Researcher: The target is a GatB/YqeY domain-containing protein from Katanobacteria, possibly just one domain of it: MILDTLKTDLIEAMKAKEALKLGVIRYLLSEIKNKEIELRPQNQELNDGHIVKLLRKQVKKRIEIIEEYSKAARQDLVDKETAELEIVKDYLSKLDHEE

The starting design is a 94-residue minibinder: SKEVVEEILDRAADVAEEFLKRGRSDDAVDMLINIYDILEDNDDDFDAEDFSDFEKKELKEIASELEEYVKENPGDKNLQKLLEELEEFLEDLQ

This is the structural model for those sequences.
């Protein structure tokens, strides 16, 4: 399950002091936790399908944010958000990978 | 102080790695990640005024959970020291 990968990678990012990756993983784990809490009263367990939907939503939101920063001529924020988007896309590709 | 927070964060990461390697519950790992999130999300100063009443309450609840894990793992010195460091930090926030 990709959730275990995210937890492992978070610990590694903490130790390596990789602030950008750490921030992305923390945010993703927070959103996944919120989804797990939402599912608990429905007697449903979190699965990779739920995480895929969260990651796709995150990709869409971050693209919209990049467009806003580009309109504001804030290339520094575009570059940071683009790097974060690539991290999210990497995790999404791991879940969608059939090979 | 900043030094105390850095020690807590480093120890929390080490304890989380221990729990993950032993296949210990997701709850323990989540608790340790929550400690990191609260302490990393605050400003550089780490003064009592920088922590909301909600954040202080969350840290106290985490310390209570950590006490239970210490009791279940009496030989885990890293876990005991993490609890001690967190309790000292919380005392300084009061």
């Amino acid at each position: 399950m990709i959730l275990d990968t995210l937890k492992t990678d978070l610990i590694e990012a903490m130790k390596a002091k990789e602030a950008l990756k750490l921030g992305v993983i923390r945010y993703l784990l927070s959103e996944i936790k919120n989804k797990e809490i939402e599912l608990r009263p429905q007697n449903q367990e979190l699965n990779d399908g739920h995480i895929v939907k969260l990651l796709r939503k995150q990709v869409k939101k971050r693209i919209e944010i990049i467009e806003e920063y580009s309109k504001a001529a804030r290339q520094d924020l575009v570059d940071k958000e683009t790097a974060e988007l690539e991290i999210v896309k990497d995790y999404l590709s791991k879940l969608d990978h059939e090979e | 102080s900043k030094e105390v927070v850095e020690e807590i964060l480093d120890r929390a990461a080490d304890v989380a790695e221990e729990f993950l390697k032993r296949g210990r519950s997701d709850d323990a790992v989540d608790m340790l990640i929550n400690i990191y999130d609260i302490l990393e999300d605050n400003d550089d100063d780490f003064d009592a005024e920088d922590f909301s009443d909600f954040e202080k309450k969350e840290l106290k609840e985490i310390a209570s959970e950590l006490e239970e894990y210490v009791k279940e793992n009496p030989g885990d010195k890293n876990l005991q020291k993490l609890l001690e460091e967190l309790e000292e930090f919380l005392e300084d926030l009061q």

Where do they meet?

Modeller: Two binder helices lie against a mostly helical site, where the target's hydrophobic L10, I11 and M14 sit among its basic K7, K15, K17, R26 and K33. Every structure and binding effect here comes from computation, not laboratory measurement. Each round alters the parent sequence, the best design so far, and its substitutions carry forward only if it improves.

Researcher: The first round makes I33->A, E40->M and F46->G. On helix 2, I33 rests against target L10; neighbouring E40 and loop residue F46 have no steady target contact. Is affinity predicted to rise or fall?

Modeller: Predicted affinity rises, and this becomes the parent sequence. The binder shifts: A33 meets target L10, M14 and R26, M40 reaches target K17 and A19, and G46 makes no steady contact. Binder D27 and D30 gain salt bridges to target K33 and R26 respectively, while D14 loses its bridge to target K15. Alanine may permit a closer approach while methionine adds nonpolar contact, but neither is tested alone.

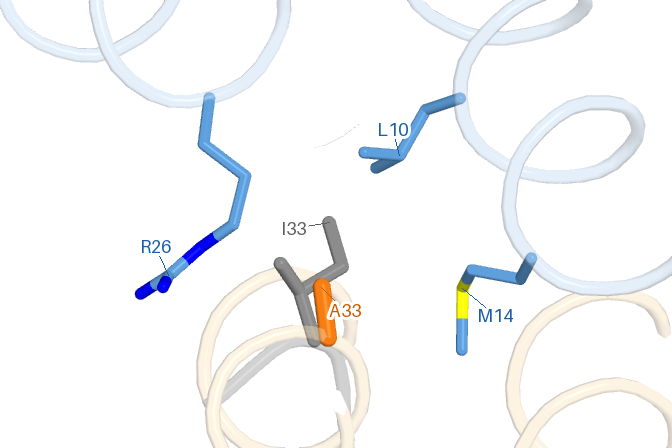
I33->A near target L10, M14 and R26, with the old binder overlaid on the new pose, the old side chain gray, the new orange and target residues blue. Dashes in these pictures mark polar contacts in a single prediction; the text goes by what most predictions agree on, which may be fewer bonds.

Researcher: Next come E17->N, Y36->R and D37->Y. Helix 1's E17 touches target I11 and pairs with K15. Y36 hydrogen-bonds to target M14's backbone and lies against M14, K17 and L22, while D37 pairs with target R26. How does modelled binding compare with the parent sequence?

Modeller: It is predicted to be far weaker, with no reliable placement of the binder. Removing two acids and adding arginine plausibly suits this basic surface poorly.

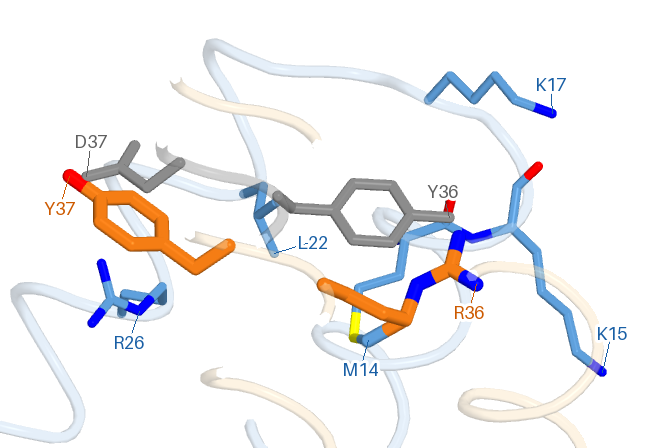
Y36->R and D37->Y with target M14, K15, K17, L22 and R26.

Researcher: Take A12->I, E17->F and A33->E. Helix 1's A12 grazes target M14, E17 bridges to target K15, and A33 sits against target L10, M14 and R26. How would the prediction classify this variant?

Modeller: As strongly affinity-reducing, and the binding geometry is uncertain. Glutamate at 33 could bury a charge against hydrophobic residues, while phenylalanine cannot replace E17's salt bridge.

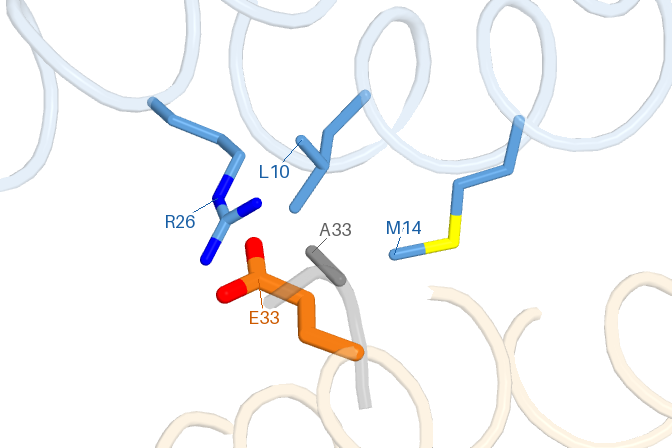
A33->E with target L10, M14 and R26.

Researcher: What are A13->R, L20->I and D30->N expected to do to binding? On helix 1, A13 contacts target M14 and L20 contacts target K7; on helix 2, D30 pairs with target R26.

Modeller: They weaken predicted binding sharply, leaving no dependable pose. Arginine may crowd target M14 and repel the nearby lysines, and asparagine lacks the charge for a salt bridge.

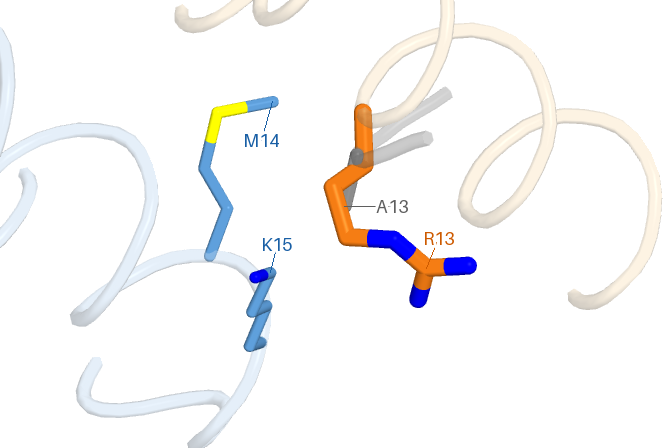
A13->R beside target M14 and K15.

Researcher: Consider E17->D, N34->Y and Y36->W. E17 meets target I11 and K15, helix 2's N34 hydrogen-bonds to target R26, and Y36 covers target M14, K17 and L22. How does this stack up in the prediction?

Modeller: Roughly level, so the parent sequence stays. D17 keeps the salt bridge, and W36 keeps the backbone hydrogen bond while also reaching target A19. Y34 only brushes target R26, and A33 loses contact with target M14. The conservative substitutions seem tolerated, though gains and losses could be cancelling.

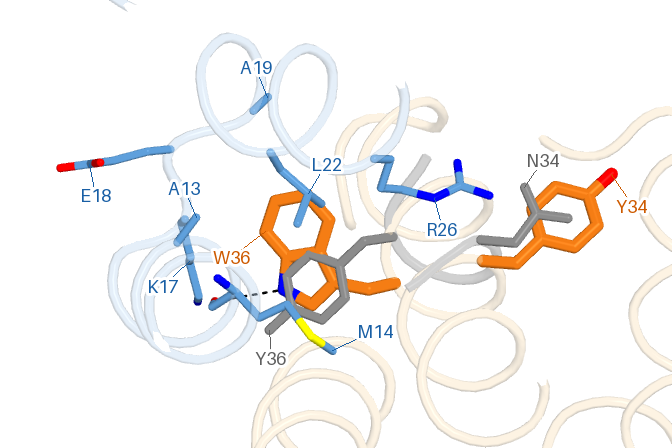
Y36->W and N34->Y with target residues including M14, K17, A19, L22 and R26.

Researcher: Now A13->Q, E17->W and M40->E. A13 adjoins target M14, E17 pairs with target K15, and M40 leans on target K17 and A19. What happens to the computed favourability of binding?

Modeller: It drops steeply, and no convincing complex emerges. Position 40 returns to a residue that originally made no steady contact, and the larger helix 1 side chains may fit poorly while sacrificing a salt bridge.

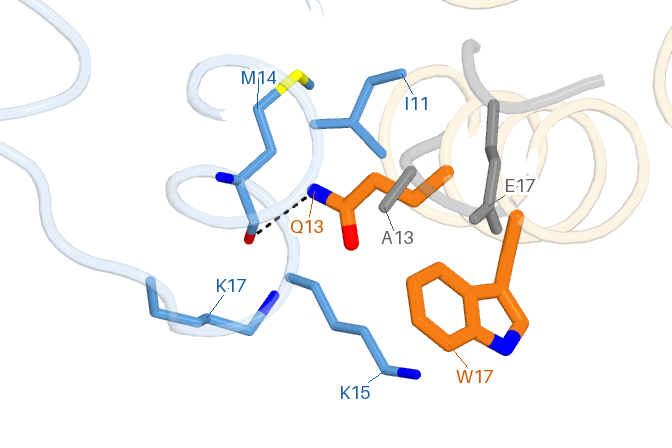
A13->Q and E17->W with target I11, M14, K15 and K17.

Researcher: Another round combines E6->D, A13->G and Y36->R. Helix 1's E6 skims target K17, while A13 and Y36 both contact target M14. Does the variant gain or lose predicted affinity?

Modeller: It loses a great deal, and its predicted position is unreliable. Arginine again brings positive charge near target K17, and glycine may loosen helix 1, but their effects cannot be separated.

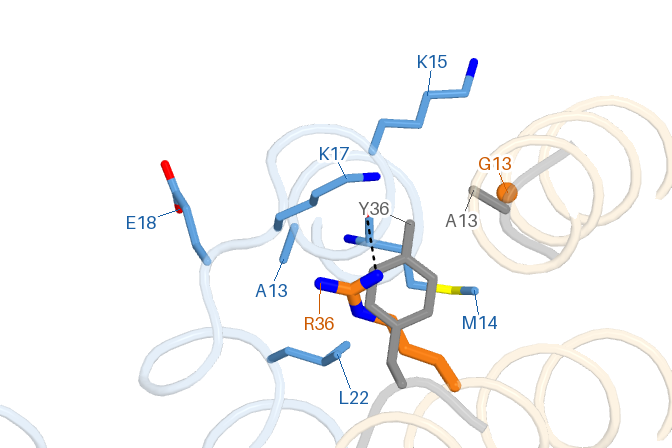
Y36->R and A13->G with target residues including M14, K15, K17 and L22.

Researcher: Describe the expected binding with A13->G, V29->T and D30->Q. A13 touches target M14, helix 2's V29 lightly meets target L10 and I11, and D30 bridges to target R26.

Modeller: It is predicted to bind more weakly than the parent sequence, without a settled pose. Glycine removes a contacting methyl group, threonine puts a hydroxyl near hydrophobic residues, and glutamine removes a charge; any could contribute.

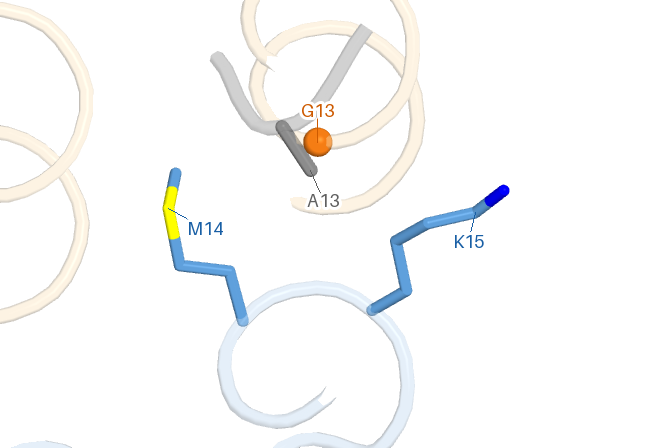
A13->G beside target M14 and K15.

Researcher: How are L32->Q, N34->Q and Y36->Q classified computationally? On helix 2, L32 grazes target M14, N34 hydrogen-bonds to target R26, and Y36 spans target M14, K17 and L22.

Modeller: As strongly affinity-reducing, with the predicted arrangement in doubt. Glutamines at 32 and 36 may together make the surroundings of target M14 too polar, though that is only an inference.

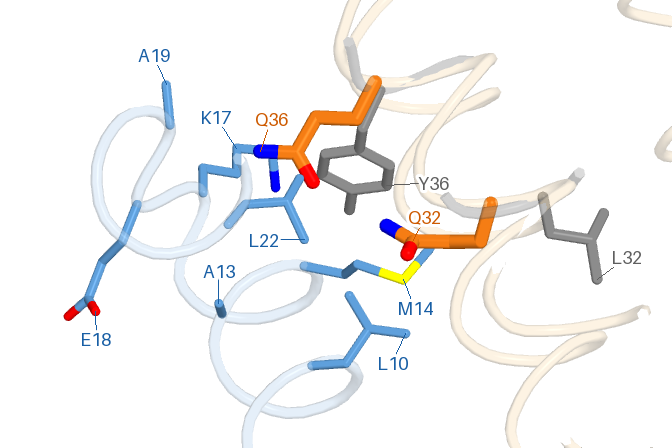
Y36->Q and L32->Q overlaid on the parent sequence's pose, with target residues including L10, M14, K17 and L22.

Researcher: What do A13->G, A33->V and Y36->W do to modelled binding? All the original residues contact target M14, and A33 also meets target L10 and R26.

Modeller: They weaken it, and the model cannot place the binder with confidence. Tryptophan was tolerated earlier, so suspicion falls more on the flexible glycine or the branched valine, which may crowd the interface.

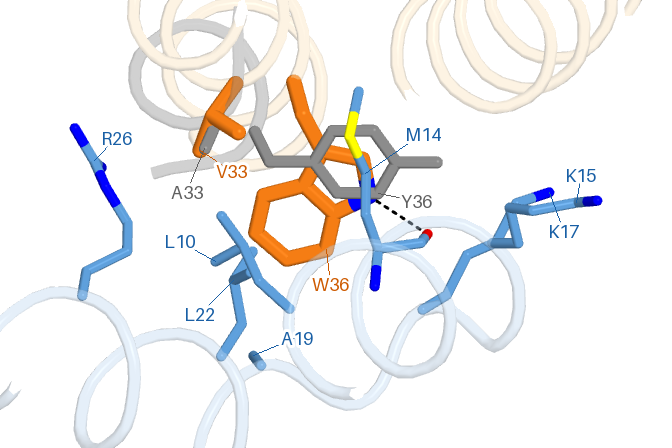
Y36->W and A33->V with target residues including L10, M14, L22 and R26.

Researcher: Then D26->N, L32->I and A33->M. Helix 2's D26 pairs with target K7, L32 brushes target M14, and A33 nestles against target L10, M14 and R26. Where does the prediction put this variant?

Modeller: Behind the parent sequence, with no trustworthy pose. Methionine is suitably hydrophobic but perhaps too long for that space, and neutralising D26 forfeits its charge pairing.

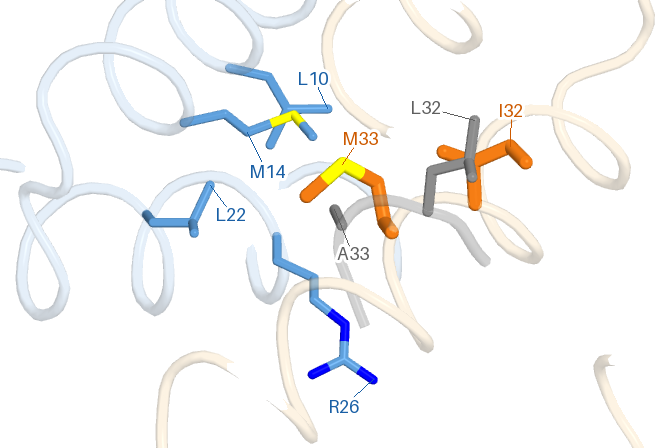
A33->M and L32->I with target L10, M14, L22 and R26.

Researcher: How do E17->A, D27->G and A33->G affect predicted favourability? E17 bridges to target K15, helix 2's D27 bridges to target K33, and A33 touches target L10, M14 and R26.

Modeller: It goes down, and the modelled contacts are too uncertain to interpret. Both acids disappear and two glycines may destabilise helix 2, so this says little about size alone at 33.

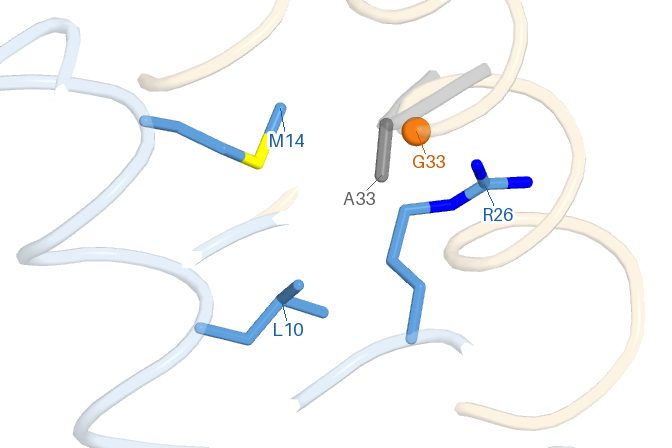
A33->G with target L10, M14 and R26.

Researcher: Suppose we make L9->F, D26->N and A33->R. Helix 1's L9 just reaches target K17, D26 pairs with target K7, and A33 lies against target L10, M14 and R26. Is affinity expected to be gained or lost?

Modeller: Much predicted affinity is lost, along with any clear pose. Arginine would put bulk and positive charge beside target R26, probably compounding the loss of D26's salt bridge.

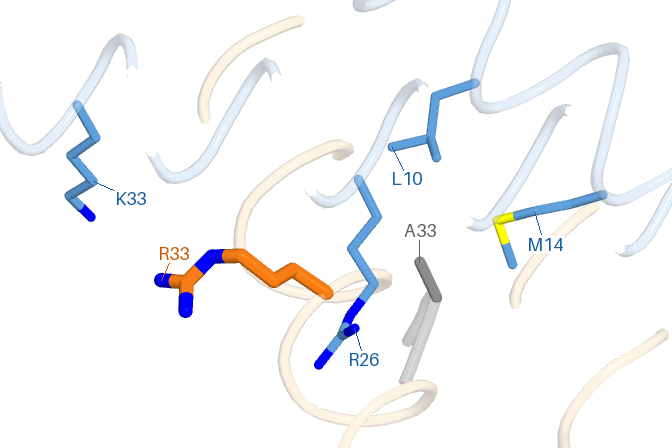
A33->R with target L10, M14, R26 and K33.

Researcher: Next are L20->Y, Y36->S and D37->Q. L20 contacts target K7, Y36 covers target M14, K17 and L22 and hydrogen-bonds to M14's backbone, and D37 pairs with target R26. How does predicted binding compare?

Modeller: It is predicted to be far tighter, and this becomes the parent sequence. Y20 lies across target K7, T8 and I11, and S36 retains contact with target M14, although A33 loses it. Q37 hydrogen-bonds to the backbone of target A19 and G23 and rests against L22. Tyrosine offers a broader surface, and the small serine may make room for glutamine's amide to reach the backbone. The combination evidently outweighs the lost ring and salt bridge, but no single substitution can be credited.

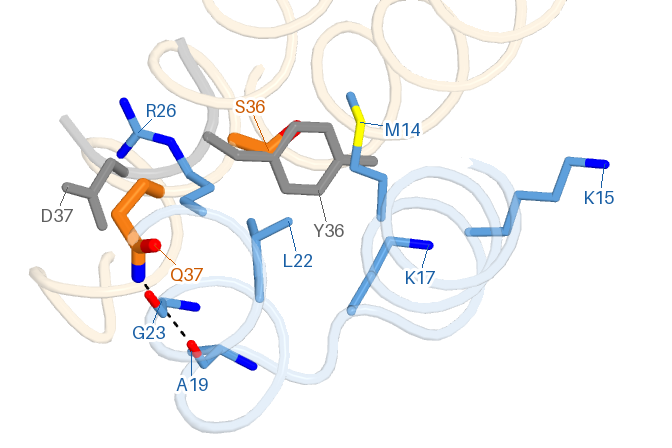
Y36->S and D37->Q with target residues including M14, A19, L22, G23 and R26.

Researcher: Classify the predicted effect of D30->Q, N34->E and Q37->G. D30 and N34 both engage target R26, while Q37 bonds to the backbone of target A19 and G23.

Modeller: Affinity-reducing, by the prediction. Q30 merely skims target L29, E34 hardly reaches target R26, and G37 grazes target L22 and R26. The lost salt bridge and hydrogen bonds probably explain it; an acid at 34 does not replace the one at 30.

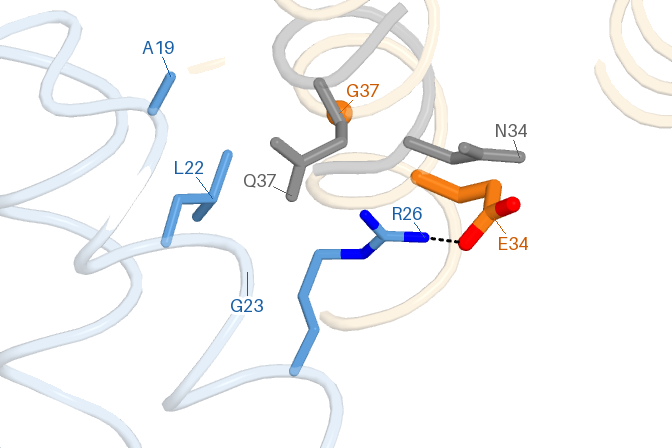
Q37->G and N34->E with target A19, L22, G23 and R26.

Researcher: What do V29->A, D30->E and L32->S do to computed binding? V29 lightly touches target L10, D30 pairs with target R26, and L32 brushes target M14.

Modeller: They weaken it. A29 loses steady contact, S32 still grazes target M14, and E30 pairs with target K33 instead. Other contacts rearrange: Y20 trades target T8 for L10, A33 regains target M14 as S36 loses it, and Q37 gains a hydrogen bond to target R26. These exchanges do not clearly explain the decline, though shrinking V29 and L32 may unsettle the binder's own packing.

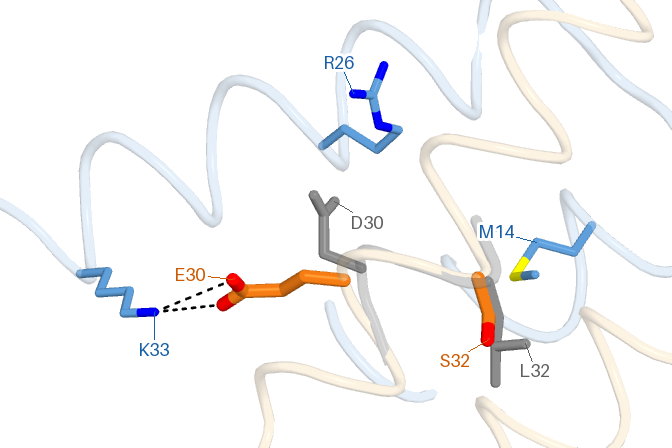
D30->E and L32->S with target M14, R26 and K33.

Researcher: Take L9->A, E17->D and A33->M. L9 rests against target K17, and A33 against target L10 and R26. E17 touches target I11 and bridges to K15, close to the like-charged target E12. How does this stack up in the model?

Modeller: Far behind the parent sequence, with no credible predicted pose. Aspartate at 17 was tolerated in an earlier background, so crowding by methionine or the loss of leucine's contact seems likelier.

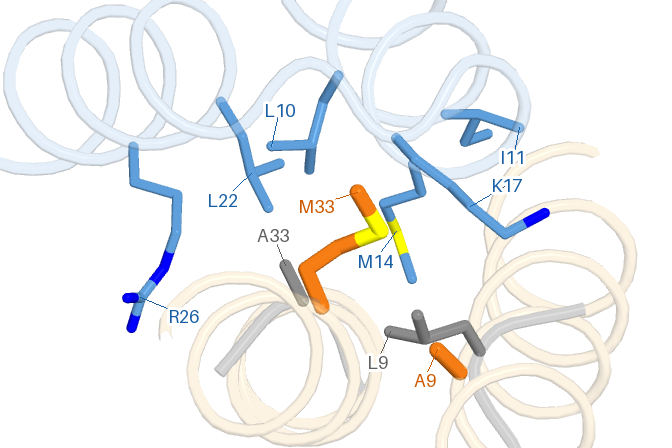
A33->M and L9->A overlaid on the parent sequence's pose, with target residues including L10, M14, K17 and R26.

Researcher: Which design is best overall?

Modeller: The one combining I33->A, E40->M and F46->G with L20->Y, Y36->S and D37->Q. It is predicted to bind far better than the start, with a confidently modelled interface.

Its sequence is: SKEVVEEILDRAADVAEEFYKRGRSDDAVDMLANISQILMDNDDDGDAEDFSDFEKKELKEIASELEEYVKENPGDKNLQKLLEELEEFLEDLQ

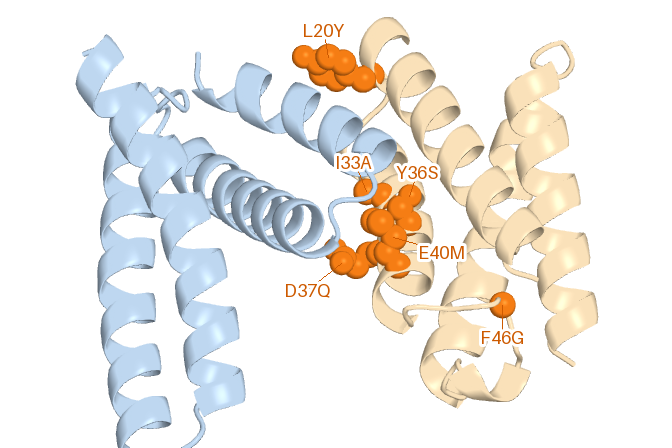
The whole final complex, with the target pale blue, the binder pale orange and side chains that differ from the start as orange spheres.

Researcher: So what does this target want from a binder?

Modeller: The predictions favour small nonpolar residues facing its hydrophobic patch: alanines at binder positions 13 and 16 against target M14, and at 33 against target L10 and R26. Larger side chains flank them, with Y20 over target K7, T8 and I11, and L9 and M40 against target K17.

Around these, they favour binder acids matched to target bases: E6 and D10 with K17, E17 with K15, D26 with K7, D27 with K33, and D30 with R26. Neutral amides supply hydrogen bonds, N34 to target R26 and Q37 to the target backbone at A19 and G23, with a small serine alongside at 36.

The predictions argue against arginine facing this basic site, bulk or charge at 13 and 33, glycine in the contacting helices, and removing paired acids without a replacement contact. Because the substitutions come in groups, each preference remains an inference.